Scientist: The target is a CdiI immunity protein domain-containing protein, possibly just one domain of it: MIDLEAIEPVHAELRPVYDRVLRTFSVQLWKDGEPGGIHGLTDNFRYADEPLEAIDAFLAERGVRALTGDEAVLLYAGLVHAKGGPDWEIFQMQLAAAEQL

The starting binder is an antibody Fv: VH: EVQLLESGGGLVQPGGSLRLSCAASGFTFSSYEMSWVRQAPGKGLEWVSSINASGVIIYYADSVKGRFTISRDNSKNTLYLQMNSLRAEDTAVYYCARDSEVYHYYVQDLAVWGQGTTVTVSS VL: QAVLTQPASLSASPGASASLTCTLRSGLNVGQYFIYWYQQKPGSPPQYLLRYLSDSDKQQGSGVPSRFSGSKDASANAGILLISGLQSEDEADYYCMIDTIFKAVFGGGTKLTVL

Backbone model:
């Protein structure tokens, strides 16, 4: 769950999603608790890196500011988490390791 | 055959700028993270910067933050390093290195290296 | 306080074994990091040798002989590169590296001389 400040005075969230049947990633936009659109609904995103492409354009079309670099990292982490499994466990280890440096 | 070829090095005065390029061939460039690593004369390896496959997630060594900009053009199979405000301590051979595939979210193996391009910063 | 410390040089005889160490700074736990190893010969770029997290999570680089192997010494807080059956062509500089999602750090390197 990634919270973003909107360009306008509205609360926006990005919710990373992985569909286990289709093996695809998407990102749900929620604005003030209401659905604001789905990035990747028909794009067949197979890898957690792919939804980061064009997400700023998707957000801009819906009145939401572009992601910061840190927010892009959090979204990427959220996408890996949504898929889960051994890759998520090792990713968490690497995040904890990064904090020690 | 997988190949990385750096170019754009040269002699520049302190405060100057250079843009390095790395031409990639023999693999699907857009599926790999890429890195720049440098080596000062007679010294060890120093990681400079990394960029993910999509070009959105970027990291820099503290020594170059705010002065260097990594980028990539996946349509041209090319990695770039824009170096501004150059200092004498930036003098080094700069290597382009292929990092992990996008499928390995957490592994950075730097398994393929170019031959390097030399940057000399001197008055 | 360097993040990774390697001895500056090491000598060994042909046919013997060399054990190269990569010690992590106090406060870091070697068990939590992949340790990557690279070989560099004069005038050439580095070449990837292997990585080691654990016996169940390790990788040999493409074309790298099995006489190169990785391990860890937890009591010394160090990664280990073992080169057995030393050959004259193993004379090179050897670098360890650790990575995180946000950055990579190299050791200072060890010059291996095969006498």
């Amino acid at each position: 769950m990634i919270d973003l400040e909107a360009i306008e005075p509205v609360h926006a969230e990005l919710r990373p999603v992985y569909d286990r049947v289709l093996r695809t990633f998407s990102v749900q936009l929620w604005k003030d608790g209401e659905p604001g659109g789905i990035h990747g609904l028909t794009d067949n995103f197979r890898y957690a890196d792919e939804p980061l492409e064009a997400i700023d354009a998707f957000l801009a079309e819906r009145g939401v500011r572009a992601l910061t670099g840190d927010e892009a990292v959090l979204l990427y982490a959220g996408l890996v988490h949504a898929k889960g499994g051994p890759d998520w466990e090792i990713f968490q280890m690497q995040l904890a390791a990064a904090e020690q440096l | 055959e997988v190949q990385l070829l750096e170019s754009g090095g040269g002699l520049v005065q302190p405060g100057g700028s250079l843009r390095l390029s790395c031409a990639a061939s023999g693999f699907t460039f857009s599926s790999y993270e890429m890195s720049w690593v440098r080596q000062a004369p007679g010294k060890g390896l120093e990681w400079v910067s990394s960029i993910n496959a999509s070009g959105v997630i970027i990291y820099y060594a503290d020594s170059v933050k705010g002065r260097f900009t990594i980028s990539r053009d996946n349509s041209k199979n090319t990695l770039y390093l824009q170096m501004n405000s150059l200092r004498a301590e930036d003098t080094a051979v700069y290597y382009c290195a292929r990092d992990s595939e996008v499928y390995h979210y957490y592994v950075q193996d730097l398994a393929v290296w170019g031959q390097g391009t030399t940057v000399t910063v001197s008055s | 306080q360097a993040v990774l410390t390697q001895p500056a040089s090491l000598s060994a005889s042909p046919g013997a074994s060399a054990s190269l160490t990569c010690t992590l700074r106090s406060g870091l736990n070697v068990g939590q990091y992949f340790i990557y190893w690279y070989q560099q010969k004069p005038g050439s770029p580095p070449q990837y040798l292997l990585r080691y997290l654990s016996d169940s999570d390790k990788q040999q680089g493409s074309g790298v002989p099995s006489r190169f192997s990785g391990s860890k010494d937890a009591s010394a807080n160090a990664g280990i590169l073992l080169i057995s059956g030393l050959q004259s062509e193993d004379e090179a500089d050897y670098y360890c590296m650790i990575d995180t999602i946000f950055k990579a750090v190299f050791g200072g390197g060890t010059k291996l001389t095969v006498l």

Where do they meet?

Colleague: On a mostly helical surface. Numbering is sequential along each chain; H: and L: mark the antibody's heavy and light chains, and unprefixed residues are the target's. CDR-H2 and CDR-H3 cover Tyr47, Asp49, Leu52 and Tyr76, with CDR-H3 also reaching Asp87, Ile90 and Phe91. The light chain lies along Phe91 to Leu101. The structures, and every verdict on whether binding rises, falls or holds, are computed rather than measured.

Scientist: What does H:p.Tyr103Met + L:p.Gln32Thr + L:p.Ile98Tyr do?

Colleague: It is predicted to impair binding. Originally H:Tyr103 rests against Tyr47, while L:Gln32 and L:Ile98 only graze Met93 and Leu101, respectively. The variant cannot be placed reliably on the target, and no single mutation can be blamed.

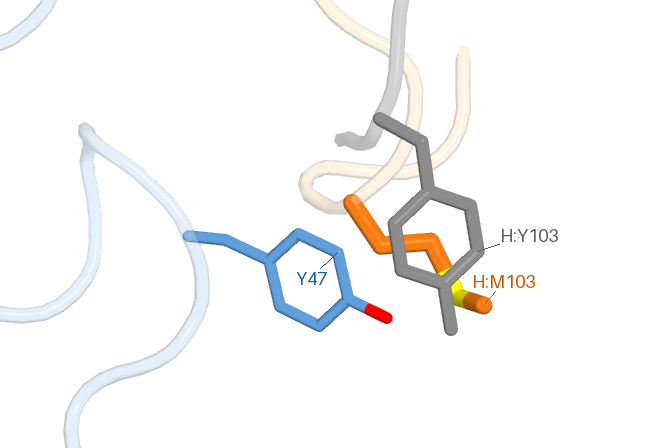
H:p.Tyr103Met beside Tyr47, with the old side chain gray, the new one orange and the target blue. Throughout, dashed lines are the polar contacts of just the one model drawn; the discussion ignores those that don't recur across predictions.

Scientist: And H:p.Val102Lys + L:p.Tyr33Val + L:p.Lys103Thr?

Colleague: Computed binding is about unchanged, so the starting design stays. H:Lys102 keeps valine's contact with Tyr47 but not Asp49, L:Val33 loses the hydrogen bond to Ala97's backbone, and L:Thr103 lets go of Leu101. The backbone bond from H:Ser54 to Asp49 also goes, but a new hydrogen bond from L:Asp99 to Gln94 may compensate.

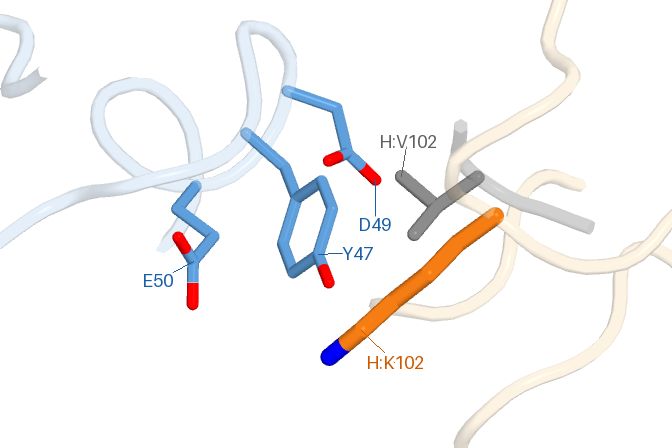
H:p.Val102Lys with Tyr47, Asp49 and Glu50.

Scientist: What about H:p.Tyr105Ile + L:p.Asp99Gly + L:p.Thr100Asp?

Colleague: That is expected to be a weaker binder. H:Tyr105 lies against Ala48, Tyr76, Val80 and Asp87, L:Asp99 brushes Gln94, and L:Thr100 meets Ala97, Ala98 and Leu101. Their replacements' positions are uncertain, though two packed patches may be disturbed at once.

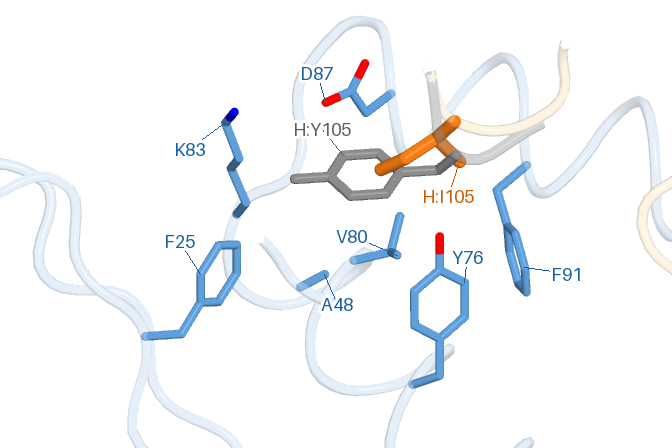
H:p.Tyr105Ile among target residues including Ala48, Tyr76, Val80 and Asp87.

Scientist: How does H:p.Asn52Ser + H:p.Ile57Phe + L:p.Phe102Tyr fare?

Colleague: Computed binding goes down. H:Asn52 hydrogen-bonds to Asp49, H:Ile57 touches Leu52 and Tyr76, and L:Phe102 touches Leu95 and Ala98. Extra bulk or a hydroxyl might fit those greasy spots poorly, but there is no dependable structure to check.

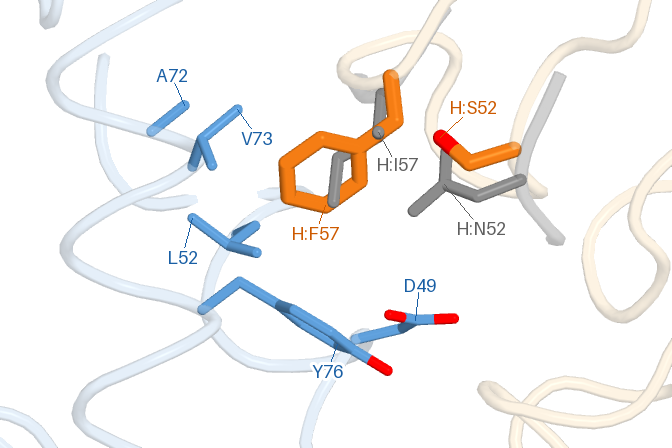
H:p.Asn52Ser + H:p.Ile57Phe with Asp49, Leu52, Ala72, Val73 and Tyr76.

Scientist: And H:p.Tyr106Phe + L:p.Asn29Ser + L:p.Tyr33Val?

Colleague: It is predicted to be tolerated, without gain, and is not kept. Lacking the hydroxyl, H:Phe106 loses the hydrogen bond to Asp87, but retains its packing and backbone bond to Gln94 and also reaches Tyr76 and Val80. H:Tyr105 gains a bond to Ala48's backbone, while L:Val33 loses the one to Ala97. Neither L:Asn29 nor L:Ser29 makes lasting contact.

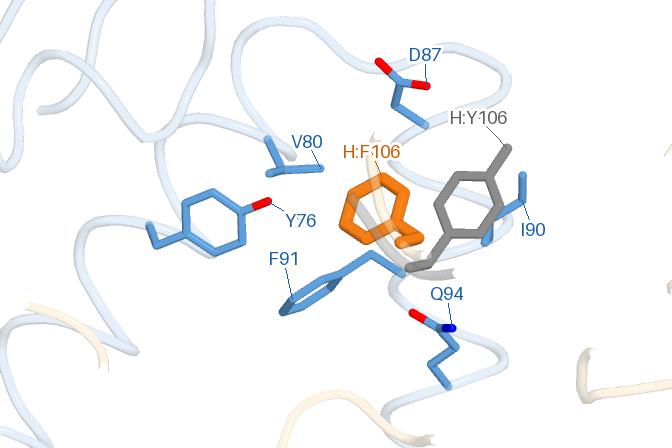
H:p.Tyr106Phe with Tyr76, Val80, Asp87, Ile90, Phe91 and Gln94.

Scientist: What happens with H:p.Tyr59Leu + H:p.Tyr106Thr + L:p.Ile98Val?

Colleague: The combination is expected to hurt. It removes one ring from Val73 and another from Asp87, Ile90 and Phe91, and shortens L:Ile98 near Leu101. Lost aromatic packing is a plausible cause, although the new arrangement is unresolved.

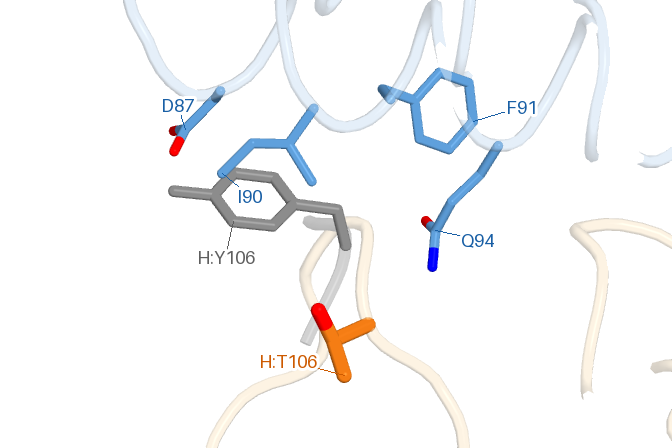
H:p.Tyr106Thr with Asp87, Ile90, Phe91 and Gln94.

Scientist: And L:p.Ile98Gly alone?

Colleague: Computed binding drops. The isoleucine hardly reaches Leu101 and the variant has no trustworthy placement, so contacts do not explain it. Glycine may loosen CDR-L3.

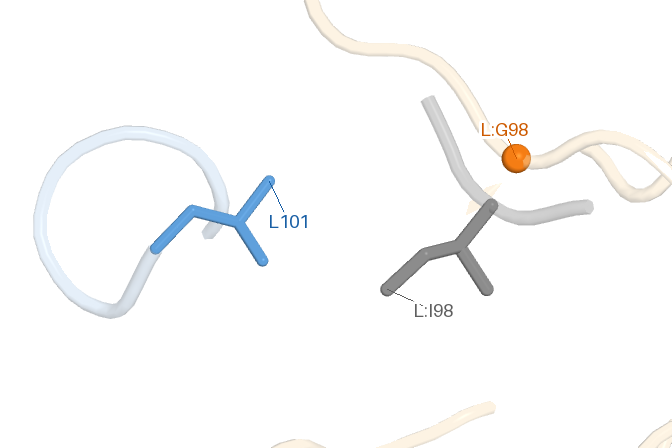
L:p.Ile98Gly near Leu101.

Scientist: What does H:p.Val107Ile do?

Colleague: It is predicted to be damaging. H:Val107 has no persistent target contact, and the variant's binding geometry is uncertain. Perhaps the extra carbon crowds CDR-H3, but that is conjecture.

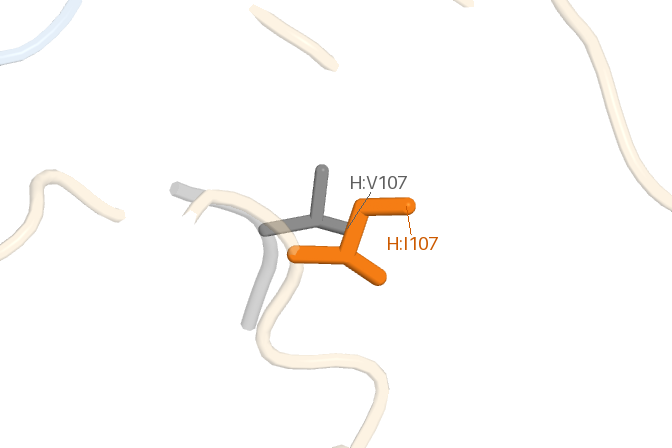
H:p.Val107Ile, with no target residue close enough to draw.

Scientist: And H:p.Tyr106Phe by itself?

Colleague: Predicted binding holds about level, so the starting design remains. The ring keeps Phe91 and gains Tyr76, but gives up Asp87, Ile90 and the backbone bond to Gln94. Elsewhere L:Gln32 gains a hydrogen bond to Gln100. The hydroxyl appears dispensable.

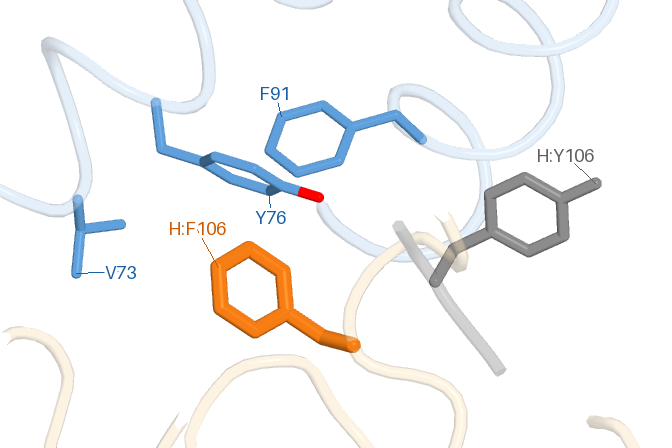
H:p.Tyr106Phe with Val73, Tyr76 and Phe91, the old binder superimposed on the new pose.

Scientist: How about L:p.Asp57Asn?

Colleague: It is expected to be neutral and is not carried forward. This CDR-L2 position goes from no stable contact to skimming Ile90. H:Ile57 picks up Val73 and L:Lys103 bonds to Leu101's backbone, without evident benefit.

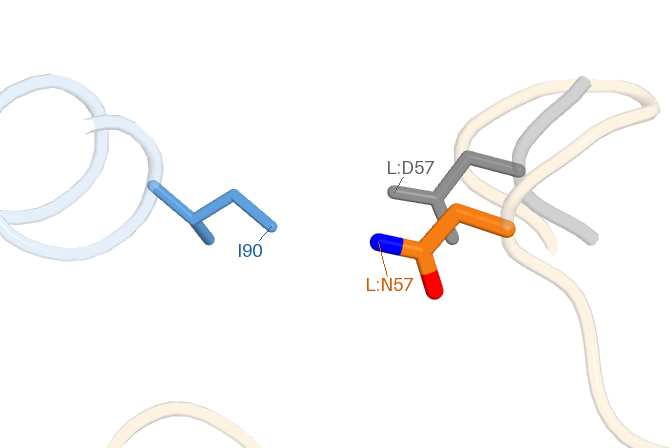
L:p.Asp57Asn near Ile90.

Scientist: And L:p.Leu28Ile?

Colleague: Expect a weaker binder. In CDR-L1, L:Leu28 nestles against Gln100 and Leu101 at the end of the target sequence. Isoleucine branches closer to the backbone and may fit less well, though its contacts cannot be assigned.

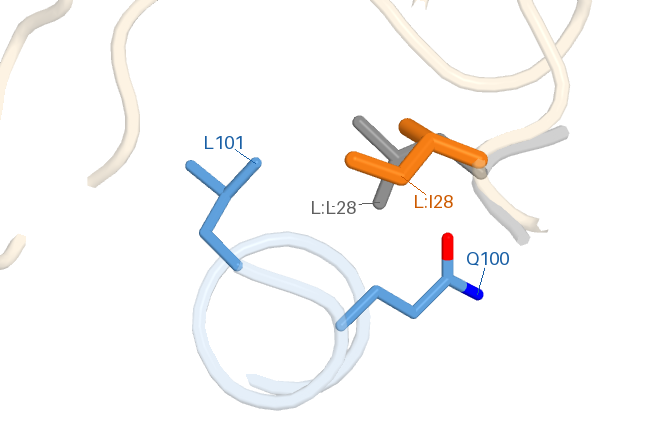
L:p.Leu28Ile with Gln100 and Leu101.

Scientist: What about L:p.Thr100Asp on its own?

Colleague: It is predicted to impair binding. The threonine sits against Ala97, Ala98 and Leu101, all nonpolar. No reliable complex emerges for aspartate, but burying a charge there is probably costly.

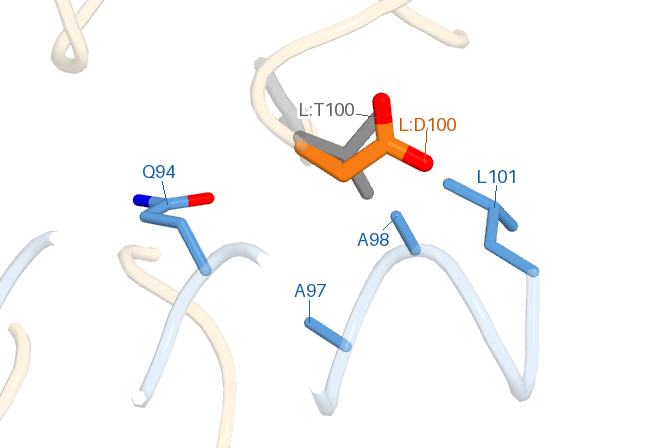
L:p.Thr100Asp with Gln94, Ala97, Ala98 and Leu101.

Scientist: And H:p.Tyr106Asp?

Colleague: Computed binding falls. The ring against Ile90 and Phe91 disappears, and an acid replaces the hydrogen-bond donor to Asp87. The new pose is unclear, but with phenylalanine tolerated, lost packing and charge repulsion are reasonable inferences.

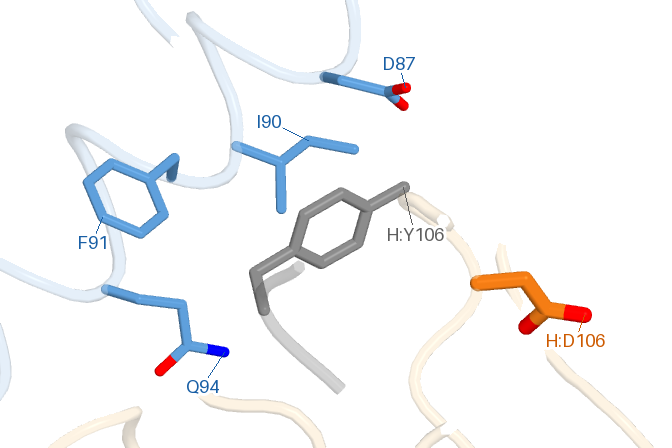
H:p.Tyr106Asp overlaid on the earlier design's pose, with Asp87, Ile90, Phe91 and Gln94.

Scientist: How does H:p.Glu33Gln + H:p.Tyr105Phe + H:p.Tyr106Phe fare?

Colleague: It is expected to be a stronger binder and becomes the best design so far. H:Phe105 retains only Tyr76. H:Phe106 loses the hydrogen bond to Asp87, keeps its other contacts and adds Tyr76. H:Ile57 gains Val73, and L:Asp99 bonds to Gln94. Neither H:Glu33 nor H:Gln33 steadily touches the target, though removing a negative charge may suit this acidic site. H:p.Tyr106Phe alone is neutral, so the other mutations probably matter, but their shares are unknown.

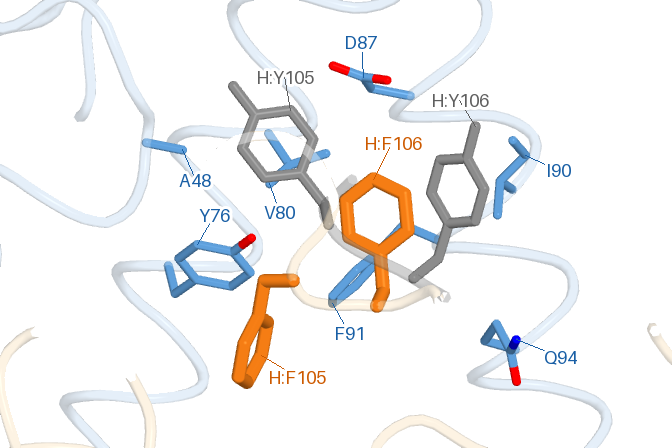
H:p.Tyr105Phe + H:p.Tyr106Phe with Ala48, Tyr76, Val80, Asp87, Ile90, Phe91 and Gln94.

Scientist: On that design, what does H:p.Val102Glu + H:p.Val107Ser + L:p.Ile101Val do?

Colleague: Computed binding goes down sharply, and the variant is dropped. Beforehand, H:Val102 touches Tyr47 and Asp49, H:Val107 grazes Ile90, and L:Ile101 fits against Phe91, Gln94 and Leu95. Glutamate might repel Asp49 and the smaller side chains might leave gaps, but no credible pose separates these possibilities.

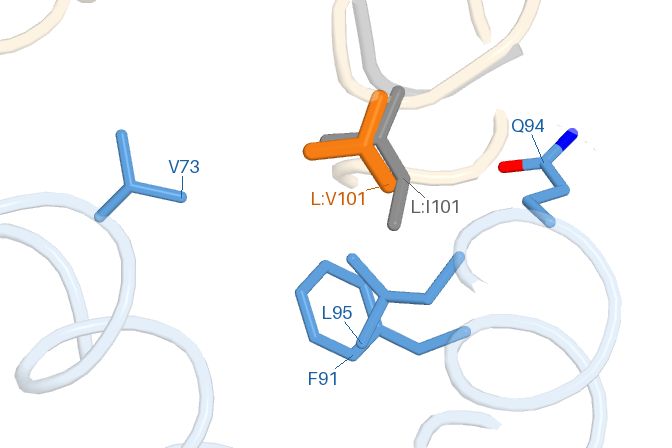
L:p.Ile101Val with Val73, Phe91, Gln94 and Leu95.

Scientist: And H:p.Val102Pro on the same design?

Colleague: It is predicted to improve binding greatly and is kept. Proline gives up valine's contacts with Tyr47 and Asp49, while neighboring H:Tyr103 gains Asp49 and Glu50. Asp49 loses its hydrogen bonds to H:Asn52 and the H:Ser54 backbone, and H:Ile57 leaves Tyr76. Contacts alone do not explain so large a gain; proline may hold CDR-H3 in a favorable shape.

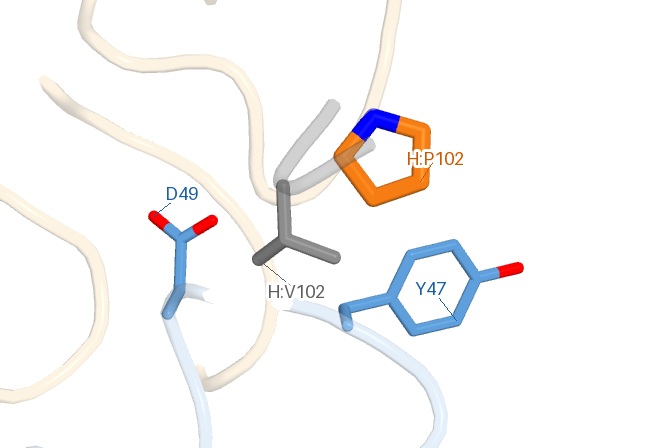
H:p.Val102Pro with Tyr47 and Asp49.

Scientist: Which design is best overall?

Colleague: The one carrying H:p.Glu33Gln + H:p.Val102Pro + H:p.Tyr105Phe + H:p.Tyr106Phe, with the light chain unchanged. Its interface is modelled with confidence, and it is predicted to bind far better than the start.

Its sequence is: VH: EVQLLESGGGLVQPGGSLRLSCAASGFTFSSYQMSWVRQAPGKGLEWVSSINASGVIIYYADSVKGRFTISRDNSKNTLYLQMNSLRAEDTAVYYCARDSEPYHFFVQDLAVWGQGTTVTVSS VL: QAVLTQPASLSASPGASASLTCTLRSGLNVGQYFIYWYQQKPGSPPQYLLRYLSDSDKQQGSGVPSRFSGSKDASANAGILLISGLQSEDEADYYCMIDTIFKAVFGGGTKLTVL

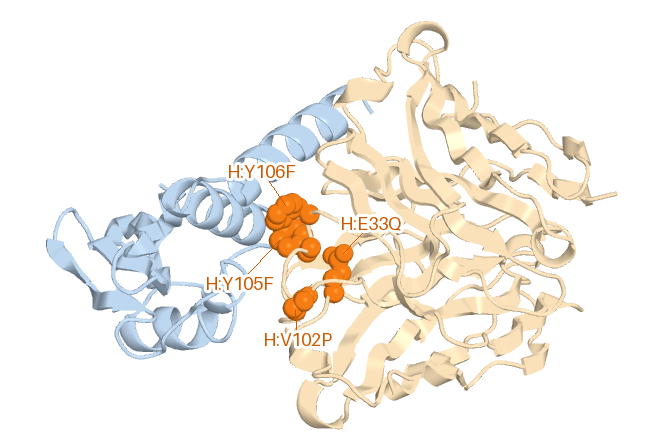
The whole final complex, target pale blue and binder pale orange, with side chains that differ from the start as orange spheres.

Scientist: So what does this target want from a binder?

Colleague: The predictions favor an aromatic CDR-H3: H:Tyr103 against Tyr47, Asp49 and Glu50, H:Phe105 on Tyr76, and H:Phe106 among Tyr76, Asp87, Ile90 and Phe91, its backbone bonded to Gln94. The latter two rings need no hydroxyl, and H:Pro102 is favored without steady contact of its own. Largely nonpolar packing flanks this loop, with H:Ile57 on Leu52, Ala72 and Val73, and L:Leu28, L:Thr100, L:Ile101 and L:Phe102 along Phe91 to Leu101.

They disfavor aspartate in place of the H:Phe106 ring or L:Thr100, and glycine in place of L:Ile98. Shape seems to matter too, since even isoleucine in place of L:Leu28 or H:Val107 is expected to hurt.